Nanobody substitutions against an HPr domain-containing protein

Our target is an HPr domain-containing protein from Paenibacillaceae.

Target sequence: MRVHEFVIAADFTREDLARLSSESARFRSDIKLEFAHGDGINIVDVKSLLGMLLLPIRSGTRVMLRVKGKDEEEAFLHMLELLEKE

Starting nanobody, numbered sequentially along the chain: EVQLVESGGGLVQPGGSLTLSCAASGFTSDDYEDAWYRQAPGKKRELVAGIEIDDDPYYMDSVKGRFTISRDNAKNSVYLQMNSLRAEDTAVYYCARRVFIDGGVYALTHWGQGTLVTVSS

The two are predicted to dock like this:
């Protein structure tokens, strides 16, 4: 399992979320984001565009990327690059 | 109805060890993850360690190699073994159960009331 905590630099547009979802679908690994919202903690499946659209991830949000599966190393590096380049 | 109760906090010297316990009751879902969070005075609550439903643990870098999360499903309990404690580990520690809904798309978080850990000489 690969995990990495970082701070989102800029708000994701709807187009950004669609790209994250579609790129994540290329991998067999489970790809999750975990982050605080209000008094709760959200855990969302990045492959689910609906889940990504329902849960607000804003600039300044501390998130944790969690990747687990056969291709986890490749998936982790690819997704981290997409998430940090906003 | 659902309840999480933390215990095992206390005062300890730097380099010392503590074991935190979290007893869960009233939960009916089998689709969940457990985690420990902590909150130092004047800071936001932060993740410390988590354990997936298949008992696969993960750790934040600040505690990796010093802390161990584990679960005893027979006792419906989650543990945090804390070793090599430092002053910066001083916080209220919270147990959390994240129950997945809608086929695992997102989770609802349930919190315990917290247990205080103080690391001081």
């Amino acid at each position: 399992m690969r995990v990495h905590e970082f701070v989102i630099a800029a708000d994701f547009t709807r187009e950004d979320l669609a790209r994250l979802s579609s790129e994540s679908a290329r991998f067999r690994s489970d790809i999750k984001l975990e982050f605080a919202h209000g008094d709760g903690i959200n855990i969302v499946d990045v492959k689910s565009l609906l889940g990504m659209l329902l849960l607000p991830i804003r600039s300044g949000t501390r998130v944790m990327l969690r990747v687990k599966g056969k291709d986890e190393e490749e998936a982790f590096l690819h997704m981290l690059e997409l998430l940090e380049k906003e | 109805e659902v309840q999480l109760v933390e215990s095992g906090g206390g005062l300890v010297q730097p380099g010392g060890s503590l074991t935190l316990s979290c007893a869960a009751s009233g939960f009916t879902s089998d689709d969940y993850e457990d985690a420990w969070y902590r909150q130092a005075p004047g800071k936001k609550r932060e993740l410390v360690a988590g354990i997936e439903i298949d008992d696969d643990p993960y750790y934040m870098d600040s505690v990796k190699g010093r802390f161990t999360i584990s679960r005893d499903n027979a006792k419906n309990s989650v543990y945090l073994q804390m070793n090599s404690l430092r002053a910066e580990d001083t916080a209220v520690y919270y147990c959390a159960r994240r129950v997945f809904i809608d086929g695992g798309v997102y989770a609802l978080t349930h919190w315990g009331q917290g247990t205080l850990v103080t690391v001081s000489s």

Every structure and binding outcome here is a computed prediction, with no experiment behind it.

1. We begin with two substitutions in the binder: Glu52 to Asp in CDR2 and Thr109 to His in CDR3. Glu52 rests against the target's Met1 and forms salt bridges with its Arg66 and Lys68, while Thr109 hydrogen-bonds to the backbone of target Ile41. The predicted verdict is beneficial, so both substitutions carry forward into the reference, our best design so far. Asp52 keeps Met1 and Lys68 but gives up Arg66. His109 and binder Tyr106 now lie against Ile41, while the binder's Glu33 and Tyr37 lose contacts. This mixed exchange does not clearly explain the gain.

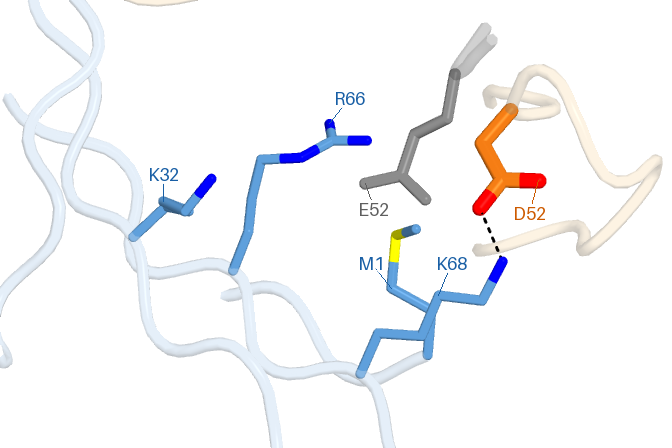
Glu52 to Asp with target Met1, Arg66 and Lys68, showing the old side chain in gray, the new one in orange and target residues in blue. In every panel, a dashed line is a polar contact in that particular model; a bond that most other predictions lack is treated as absent in the text.

2. Next, in CDR3, we have Arg98 to Asn, Val105 to Thr and Ala107 to Ser. Arg98 forms a salt bridge with target Glu34, and the other two pair backbone to backbone with target Ile43 and Ile41, respectively. For this candidate, predicted binding deteriorates sharply. No reliable bound arrangement emerges, so we cannot trace the damage to any one substitution.

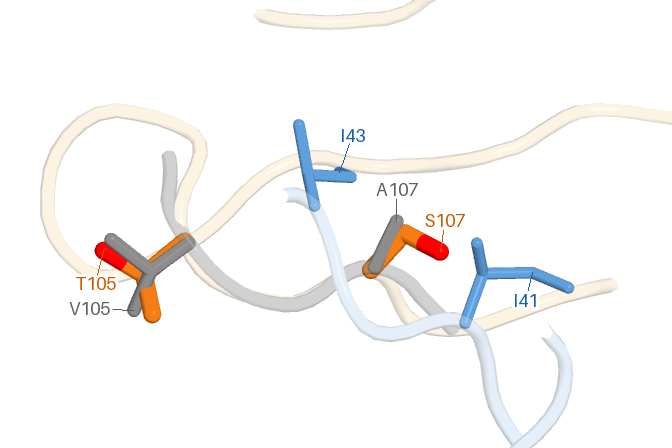
Val105 to Thr and Ala107 to Ser, with target Ile41 and Ile43.

3. This candidate changes all three loops: Glu33 to Asp, Asp52 to Leu and Tyr106 to Phe. Glu33, in CDR1, pairs with target Arg66, and Asp52 with target Lys68. Tyr106 lies across the target's His37, Gly40, Ile41 and Asn42, hydrogen-bonding to the backbone of the first two. Next to the reference, the candidate is predicted to bind far worse. Its placement is uncertain, but losing an acid beside Lys68 is one plausible cause.

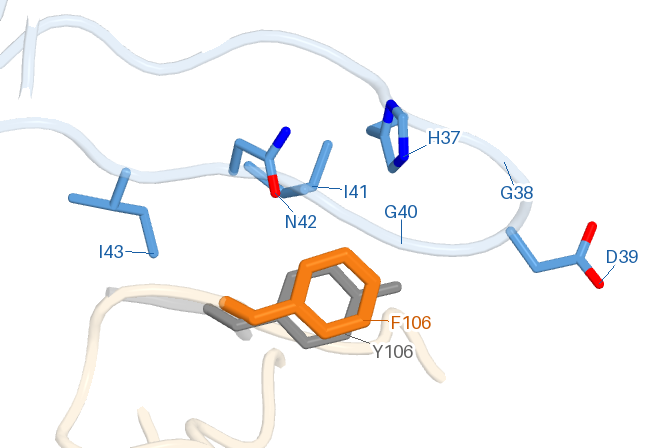
Tyr106 to Phe, with the target stretch from His37 to Ile43.

4. Now take Tyr58 to Gly in CDR2 and Leu108 to Phe in CDR3. Tyr58 covers the target's Met1, Val3 and Arg66 and hydrogen-bonds to that arginine, whereas Leu108 only grazes target Asp39 and Gly40. The computed verdict is detrimental. Gly58 hardly reaches the target, although Phe108 settles against Asp39 and Gly40, and the binder's Pro57 and Asp61 pick up target Met1 and Arg2. Those additions apparently cannot make up for the missing ring.

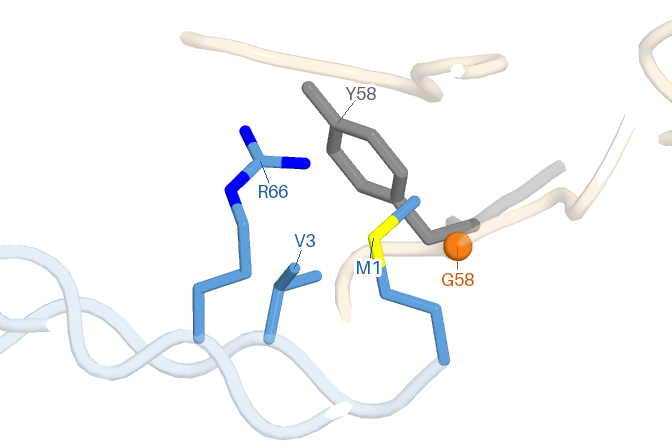
Tyr58 to Gly, with target Met1, Val3 and Arg66.

5. Here Tyr58 to Glu comes with His109 to Leu. The tyrosine sits on the target's Met1, Val3 and Arg66, and the histidine on its Ile41. For this pair, binding is expected to deteriorate greatly, and the complex cannot be modelled with confidence. You might expect glutamate to suit a nearby arginine, but it is probably a poor cover for nonpolar methionine and valine.

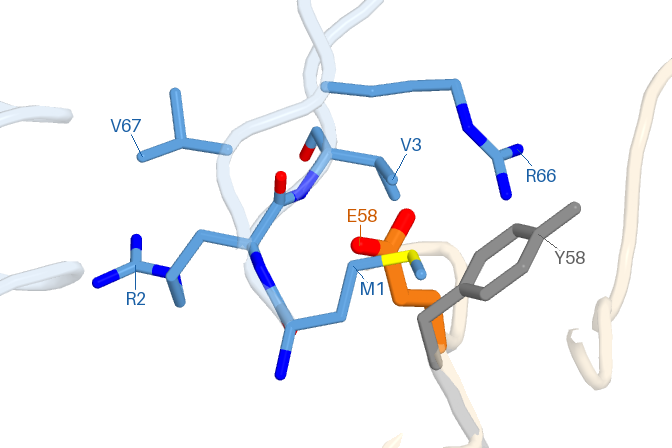
Tyr58 to Glu, with target Met1, Arg2, Val3 and Arg66.

6. We turn to Asp52 to Asn, Pro57 to Tyr and Phe100 to Tyr. In CDR2, Asp52 touches target Met1 and Lys68, and Pro57 has no steady partner. In CDR3, Phe100 leans on target Ile43. Against the reference, this candidate is predicted to bind much worse. We have no trustworthy structure to inspect, though asparagine keeps roughly the shape of aspartate without its charge, so the missing salt bridge is a suspect.

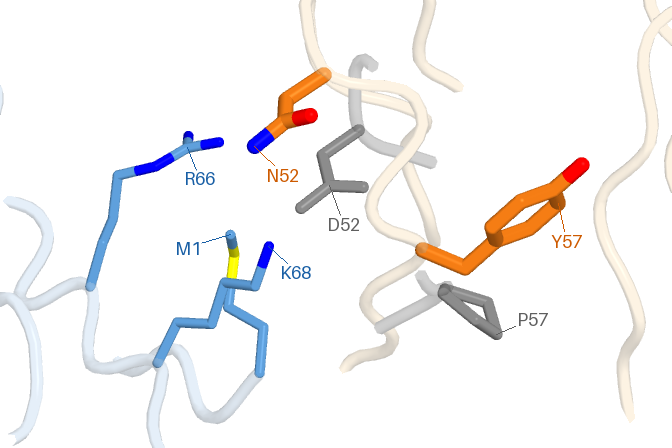
Asp52 to Asn and Pro57 to Tyr, with target Met1, Arg66 and Lys68.

7. Consider Arg98 to Thr with Ala107 to Thr. Arg98 pairs with target Glu34 but also sits near the like charge of target Arg66, and Ala107 makes a backbone hydrogen bond with target Ile41. The predicted effect is inconsequential, and the reference stays. Thr98 contacts target Ile41 and Ile43, while Thr107 just brushes target Ile41 and Asn42. The binder's Glu33, Tyr37 and Gly103 gain contacts as its Phe100 and Tyr106 lose some. New packing and less repulsion may offset the lost salt bridge.

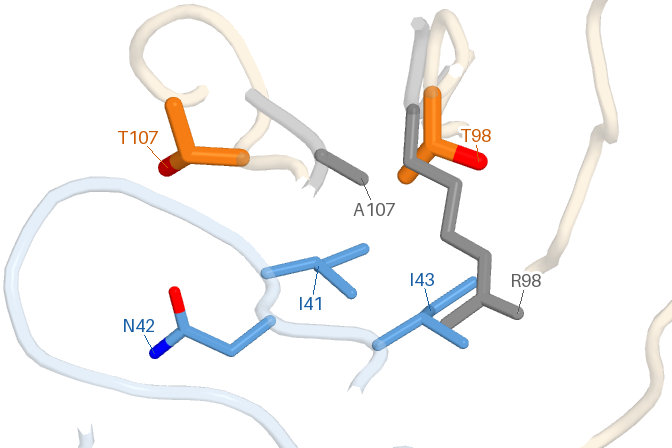
Arg98 to Thr and Ala107 to Thr, with target Ile41, Asn42 and Ile43.

8. The next candidate carries Glu33 to Gln, Pro57 to Val and Arg98 to Trp. Glu33 and Arg98 form salt bridges with target Arg66 and Glu34, respectively, and Pro57 makes no lasting contact. Here modelled binding deteriorates severely, with no dependable placement on the target. Removing both charge pairs at once may be too costly, and the bulky tryptophan may also fit poorly.

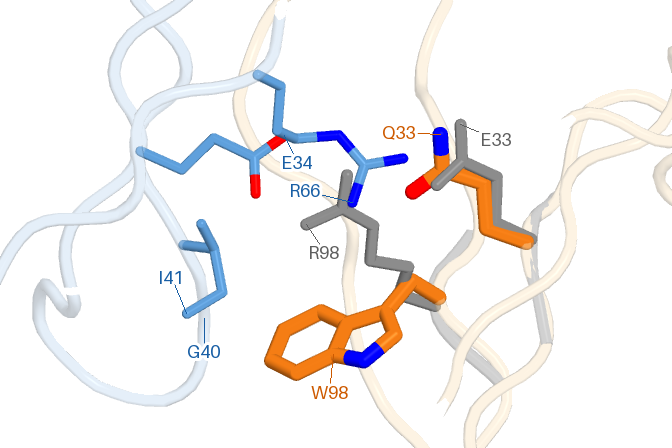
Arg98 to Trp and Glu33 to Gln, with target Glu34, Ile41 and Arg66.

9. Now we combine Asp56 to Ile, Phe100 to Tyr and Tyr106 to Thr. Asp56, in CDR2, bonds to the target's Lys68 and Met1 backbone, near the like charge of its Glu72. Phe100 touches target Ile43, and Tyr106 spans target His37 and Gly40 through Asn42. Next to the reference, the candidate is predicted to bind about equally well, and it is not kept. The binder shifts, with Tyr100 still on Ile43 and the other two making only glancing contact. Neither Asp56 nor the Tyr106 ring seems indispensable.

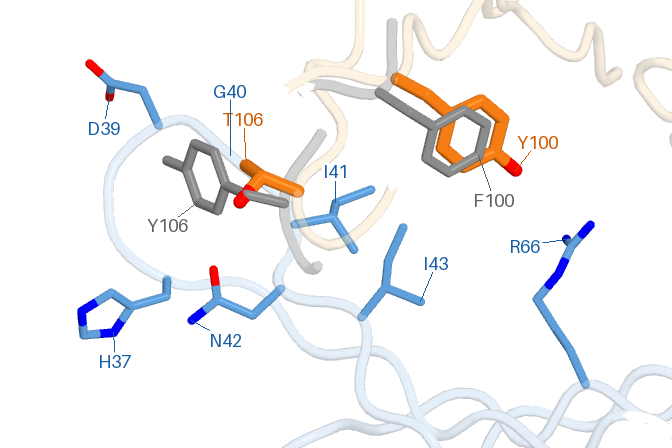
Tyr106 to Thr and Phe100 to Tyr, with target His37, Gly40, Ile41, Asn42 and Ile43.

10. Take Asp56 to Pro, Tyr58 to Phe and Val105 to Leu. Asp56 engages target Met1 and Lys68, Tyr58 meets target Met1, Val3 and Arg66, and Val105 pairs with the backbone of target Ile43. The verdict, as computed, is detrimental. Leu105 keeps the backbone bond, Phe58 keeps Met1 and Val3 but loses Arg66, and Pro56 has no stable contact. The binder moves, and its Asp55 takes over Lys68 from Asp52 and Asp54. The missing hydroxyl or a loop constrained by proline could be responsible.

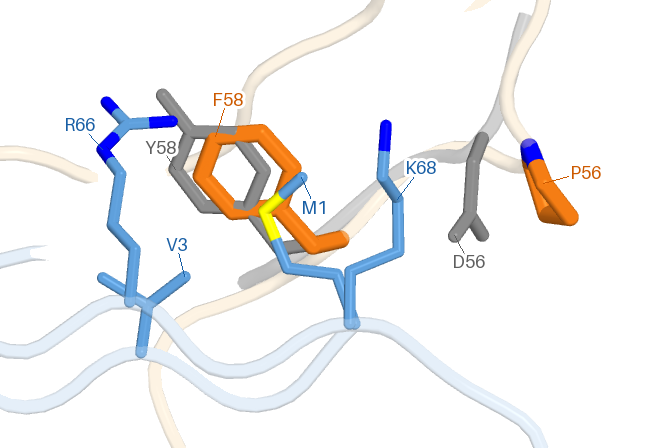
Tyr58 to Phe and Asp56 to Pro, with target Met1, Val3, Arg66 and Lys68.

11. Three aromatic residues change together: Tyr58 to Leu, Phe100 to Ile and Tyr106 to Asn. On the target, the first covers Met1, Val3 and Arg66, the second Ile43, and the third His37 and Gly40 through Asn42. Predicted binding deteriorates steeply, and no convincing complex forms in the model. The smaller side chains may leave too much of this surface uncovered.

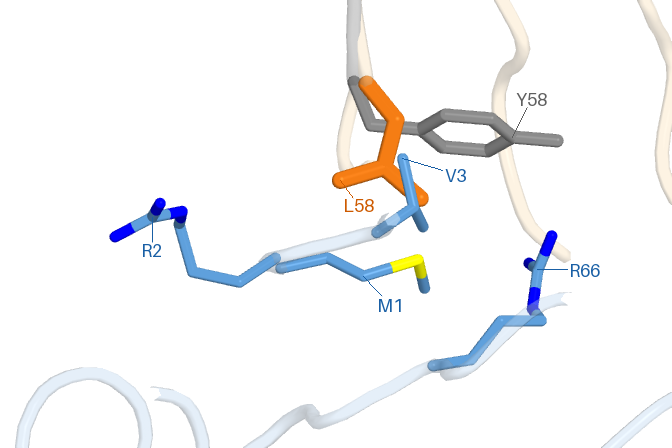
Tyr58 to Leu, with target Met1, Arg2, Val3 and Arg66.

12. Next come Asp56 to Leu and Leu108 to Arg. Asp56 bonds to target Lys68 and Met1, while Leu108 skims target Asp39 and Gly40. Compared with the reference, this candidate is expected to bind about as well, so we keep the reference. Leu56 rests against Lys68, Arg108 remains peripheral, and binder Tyr58 loses its packing against target Arg66. The binder's Asp52 and Asp54 probably supply enough negative charge for that lysine.

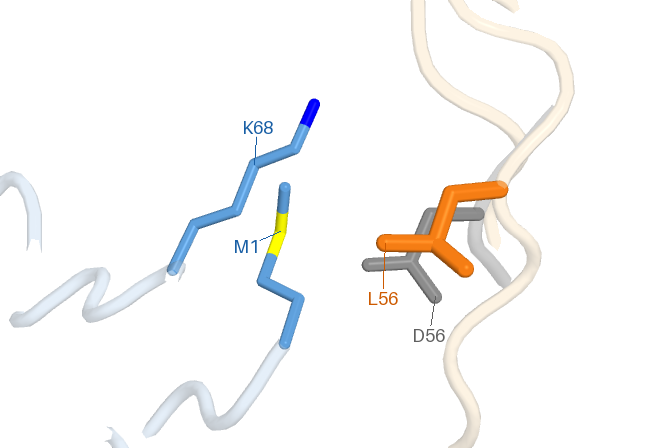
Asp56 to Leu, with target Met1 and Lys68.

13. Within CDR3, we look at Gly104 to Glu and Val105 to Thr. Gly104 lightly touches target Ile43, and Val105 hydrogen-bonds to its backbone. The predicted verdict is inconsequential, and neither substitution is retained. Both contacts survive, although binder Tyr58 again loses its packing against target Arg66. A bond between backbones can plausibly tolerate this exchange, especially as threonine resembles valine in shape.

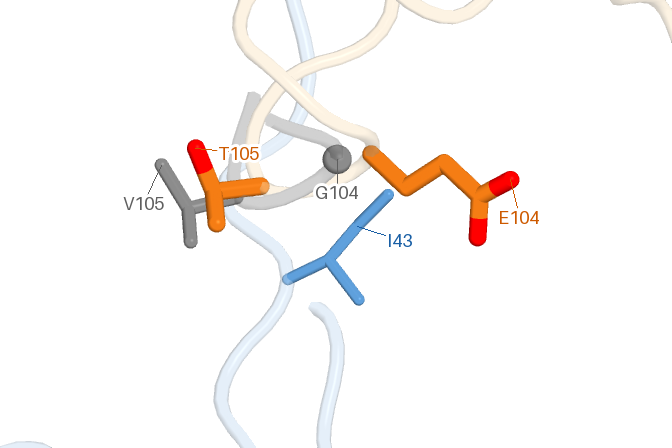
Val105 to Thr and Gly104 to Glu, with target Ile43.

14. This candidate pairs Asp52 to Gln with Phe100 to Trp. Asp52 contacts target Met1 and Lys68, and Phe100 contacts target Ile43. With these substitutions, binding is predicted to deteriorate. Trp100 reaches target Lys32 as well as Ile43, and binder Ala107 also meets Ile43, but Gln52 makes only faint contacts and no salt bridge. The extra packing seems not to repay the lost charge.

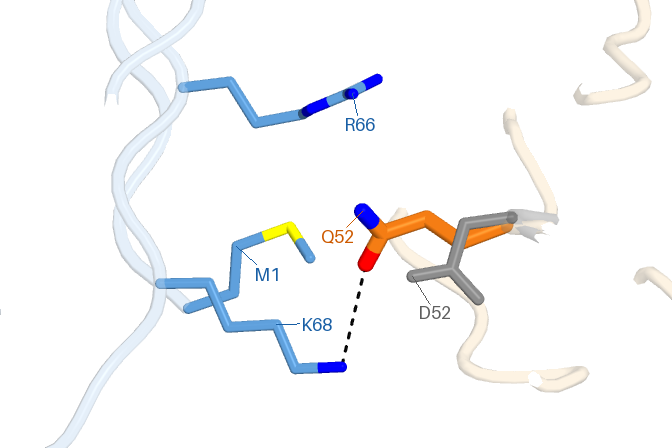
Asp52 to Gln, with target Met1, Arg66 and Lys68.

15. Now we have Asp52 to Pro, Tyr58 to Val and Val105 to Leu. The first two original residues together engage the target's Met1, Val3, Arg66 and Lys68, and Val105 pairs with its Ile43 backbone. Beside the reference, this candidate binds far worse in the prediction. Its position on the target is unresolved, but a reasonable guess is that CDR2 cannot spare both the acid and the ring.

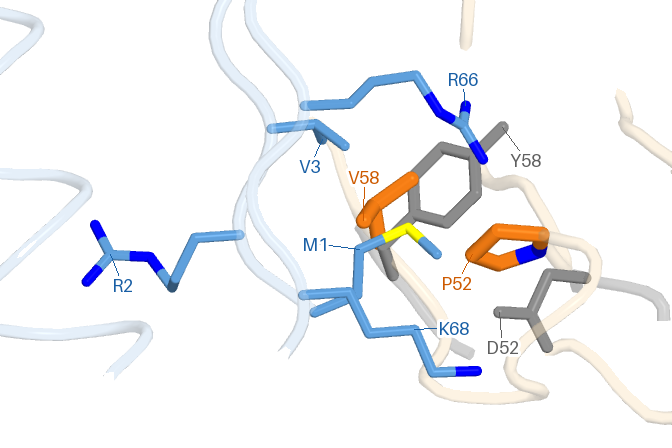
Tyr58 to Val and Asp52 to Pro, with target Met1, Val3, Arg66 and Lys68.

16. Consider Tyr58 to Ala and Phe100 to Ser. The tyrosine lies over target Met1, Val3 and Arg66, and the phenylalanine over target Ile43. The computed verdict is strongly detrimental, with no credible binding geometry. Such short side chains presumably cannot bury the nonpolar surface that the rings cover, though we cannot separate their effects.

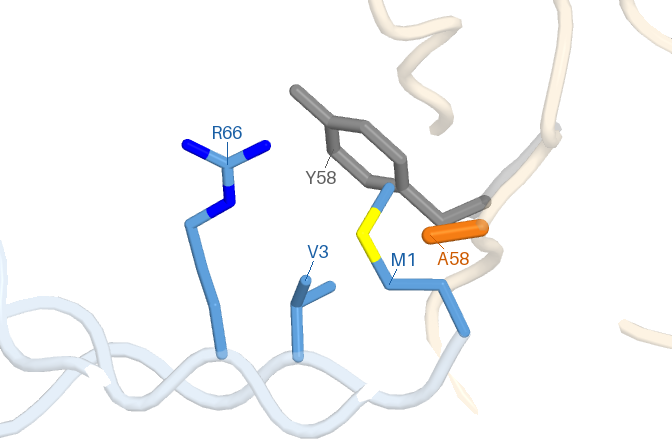
Tyr58 to Ala, with target Met1, Val3 and Arg66.

17. Here each loop has a substitution: Asp31 to Asn, Pro57 to Thr and Ala107 to Thr. Asp31 and Pro57 have no consistent target contact, and Ala107 pairs with the backbone of target Ile41. For this candidate, predicted binding improves greatly, and it becomes the reference. Thr107 hydrogen-bonds to the Ile41 backbone and to target Asn42, Thr57 grazes target Met1, and Asn31 still has no partner. The binder's Glu33, Tyr37 and Gly103 gain target Lys32, Ile41 and Ser48, respectively, while its Phe100 and Tyr106 lose their packing on target Ile43 and Ile41. The Asn42 bond may help, but candidate 7 shares Thr107 and these surrounding changes without improving, so keeping Arg98 or changing positions 31 and 57 may also matter.

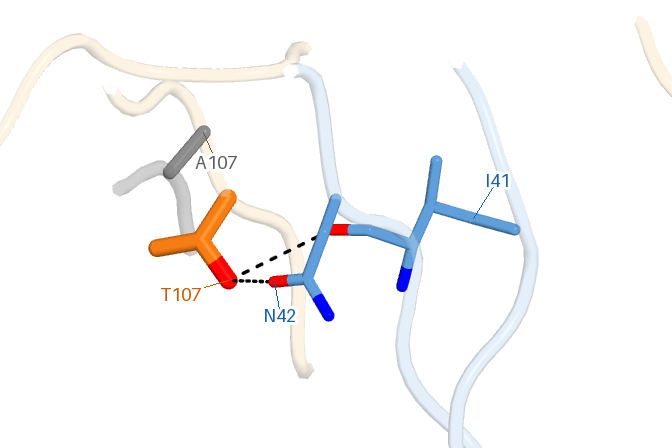
Ala107 to Thr, with target Ile41 and Asn42.

18. From this reference we take Val105 to Leu, Tyr106 to Leu and His109 to Leu. Val105 now rests on target Leu55, Tyr106 lies against target Ile43 and pairs with its backbone, and His109 brushes target Gly40. Next to the reference, the candidate is predicted to bind much worse. The binder shifts: Leu109 finds target Ile41, but Leu105 and Leu106 hold nothing steadily. The salt bridges to target Lys32 and Glu34 disappear, despite new packing on its Met1 and Met64. CDR3 has probably lost its alignment with the target strand.

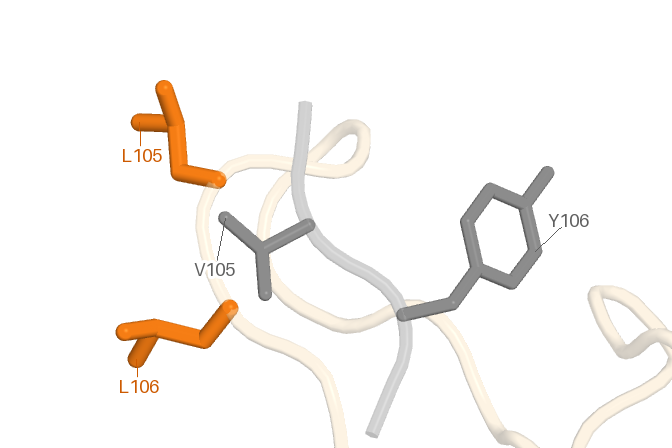
Tyr106 to Leu and Val105 to Leu in the binder.

19. We come to Asp54 to Leu in CDR2, with Arg98 to Ser and Gly103 to Arg in CDR3. Asp54 pairs with target Lys68, Arg98 engages target Glu34, Ile41 and Ile43, and the Gly103 backbone bonds to target Ser48 and Gly51. The predicted verdict is severely detrimental, and no well-defined complex results. Two salt-bridge partners are gone, and arginine may not fit where glycine approaches the target so closely.

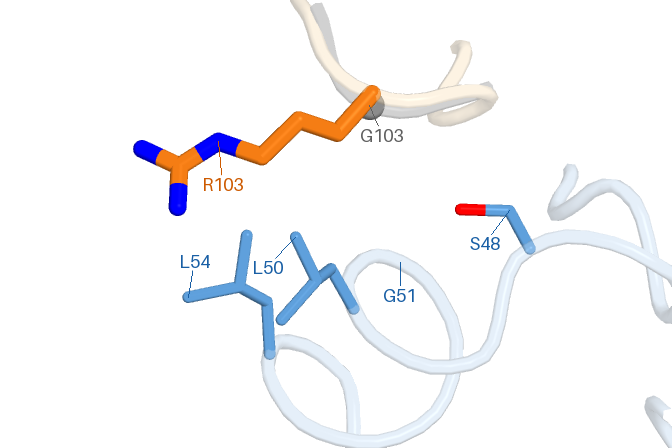
Gly103 to Arg, with target Ser48, Leu50, Gly51 and Leu54.

The best design overall is candidate 17, which carries Asp31 to Asn, Glu52 to Asp, Pro57 to Thr, Ala107 to Thr and Thr109 to His. It is predicted to bind far better than the start, with moderate confidence in the modelled interface.

Its sequence: EVQLVESGGGLVQPGGSLTLSCAASGFTSDNYEDAWYRQAPGKKRELVAGIDIDDDTYYMDSVKGRFTISRDNAKNSVYLQMNSLRAEDTAVYYCARRVFIDGGVYTLHHWGQGTLVTVSS

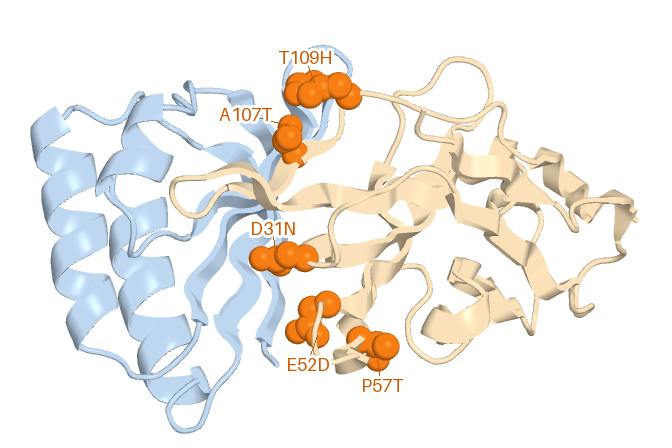
The whole final complex, with the target in pale blue, the binder in pale orange and side chains that differ from the start as orange spheres.

So what does this target want from a binder? First, the predictions favor acids facing its basic strand residues: binder Glu33 at target Lys32 and Arg66, and binder Asp52 and Asp54 at target Lys68. They also favor tyrosine at binder position 58, whose ring covers target Met1, Val3 and Met64 while it hydrogen-bonds to target Glu34 and Arg66. Every candidate lacking that tyrosine or an acid at 52 fares worse, though always alongside other substitutions. Position 56 is more forgiving and accepts leucine or isoleucine.

Second, the predictions favor a CDR3 that runs along the target strand, with the backbones of binder Gly104, Tyr106 and Leu108 paired to target Asp45, Ile43 and Ile41. In the best design, the binder's small, polar Thr107 reaches target Asn42, and its Gly103 nestles by target Ser48 and Gly51. Binder Arg98 and the framework's Tyr37 engage target Glu34 and join framework Trp111 around target Ile41.

Finally, the predictions argue against removing several salt bridges together, stripping several aromatic rings at once, or disturbing that strand pairing. Extra nonpolar contact elsewhere does not appear to compensate.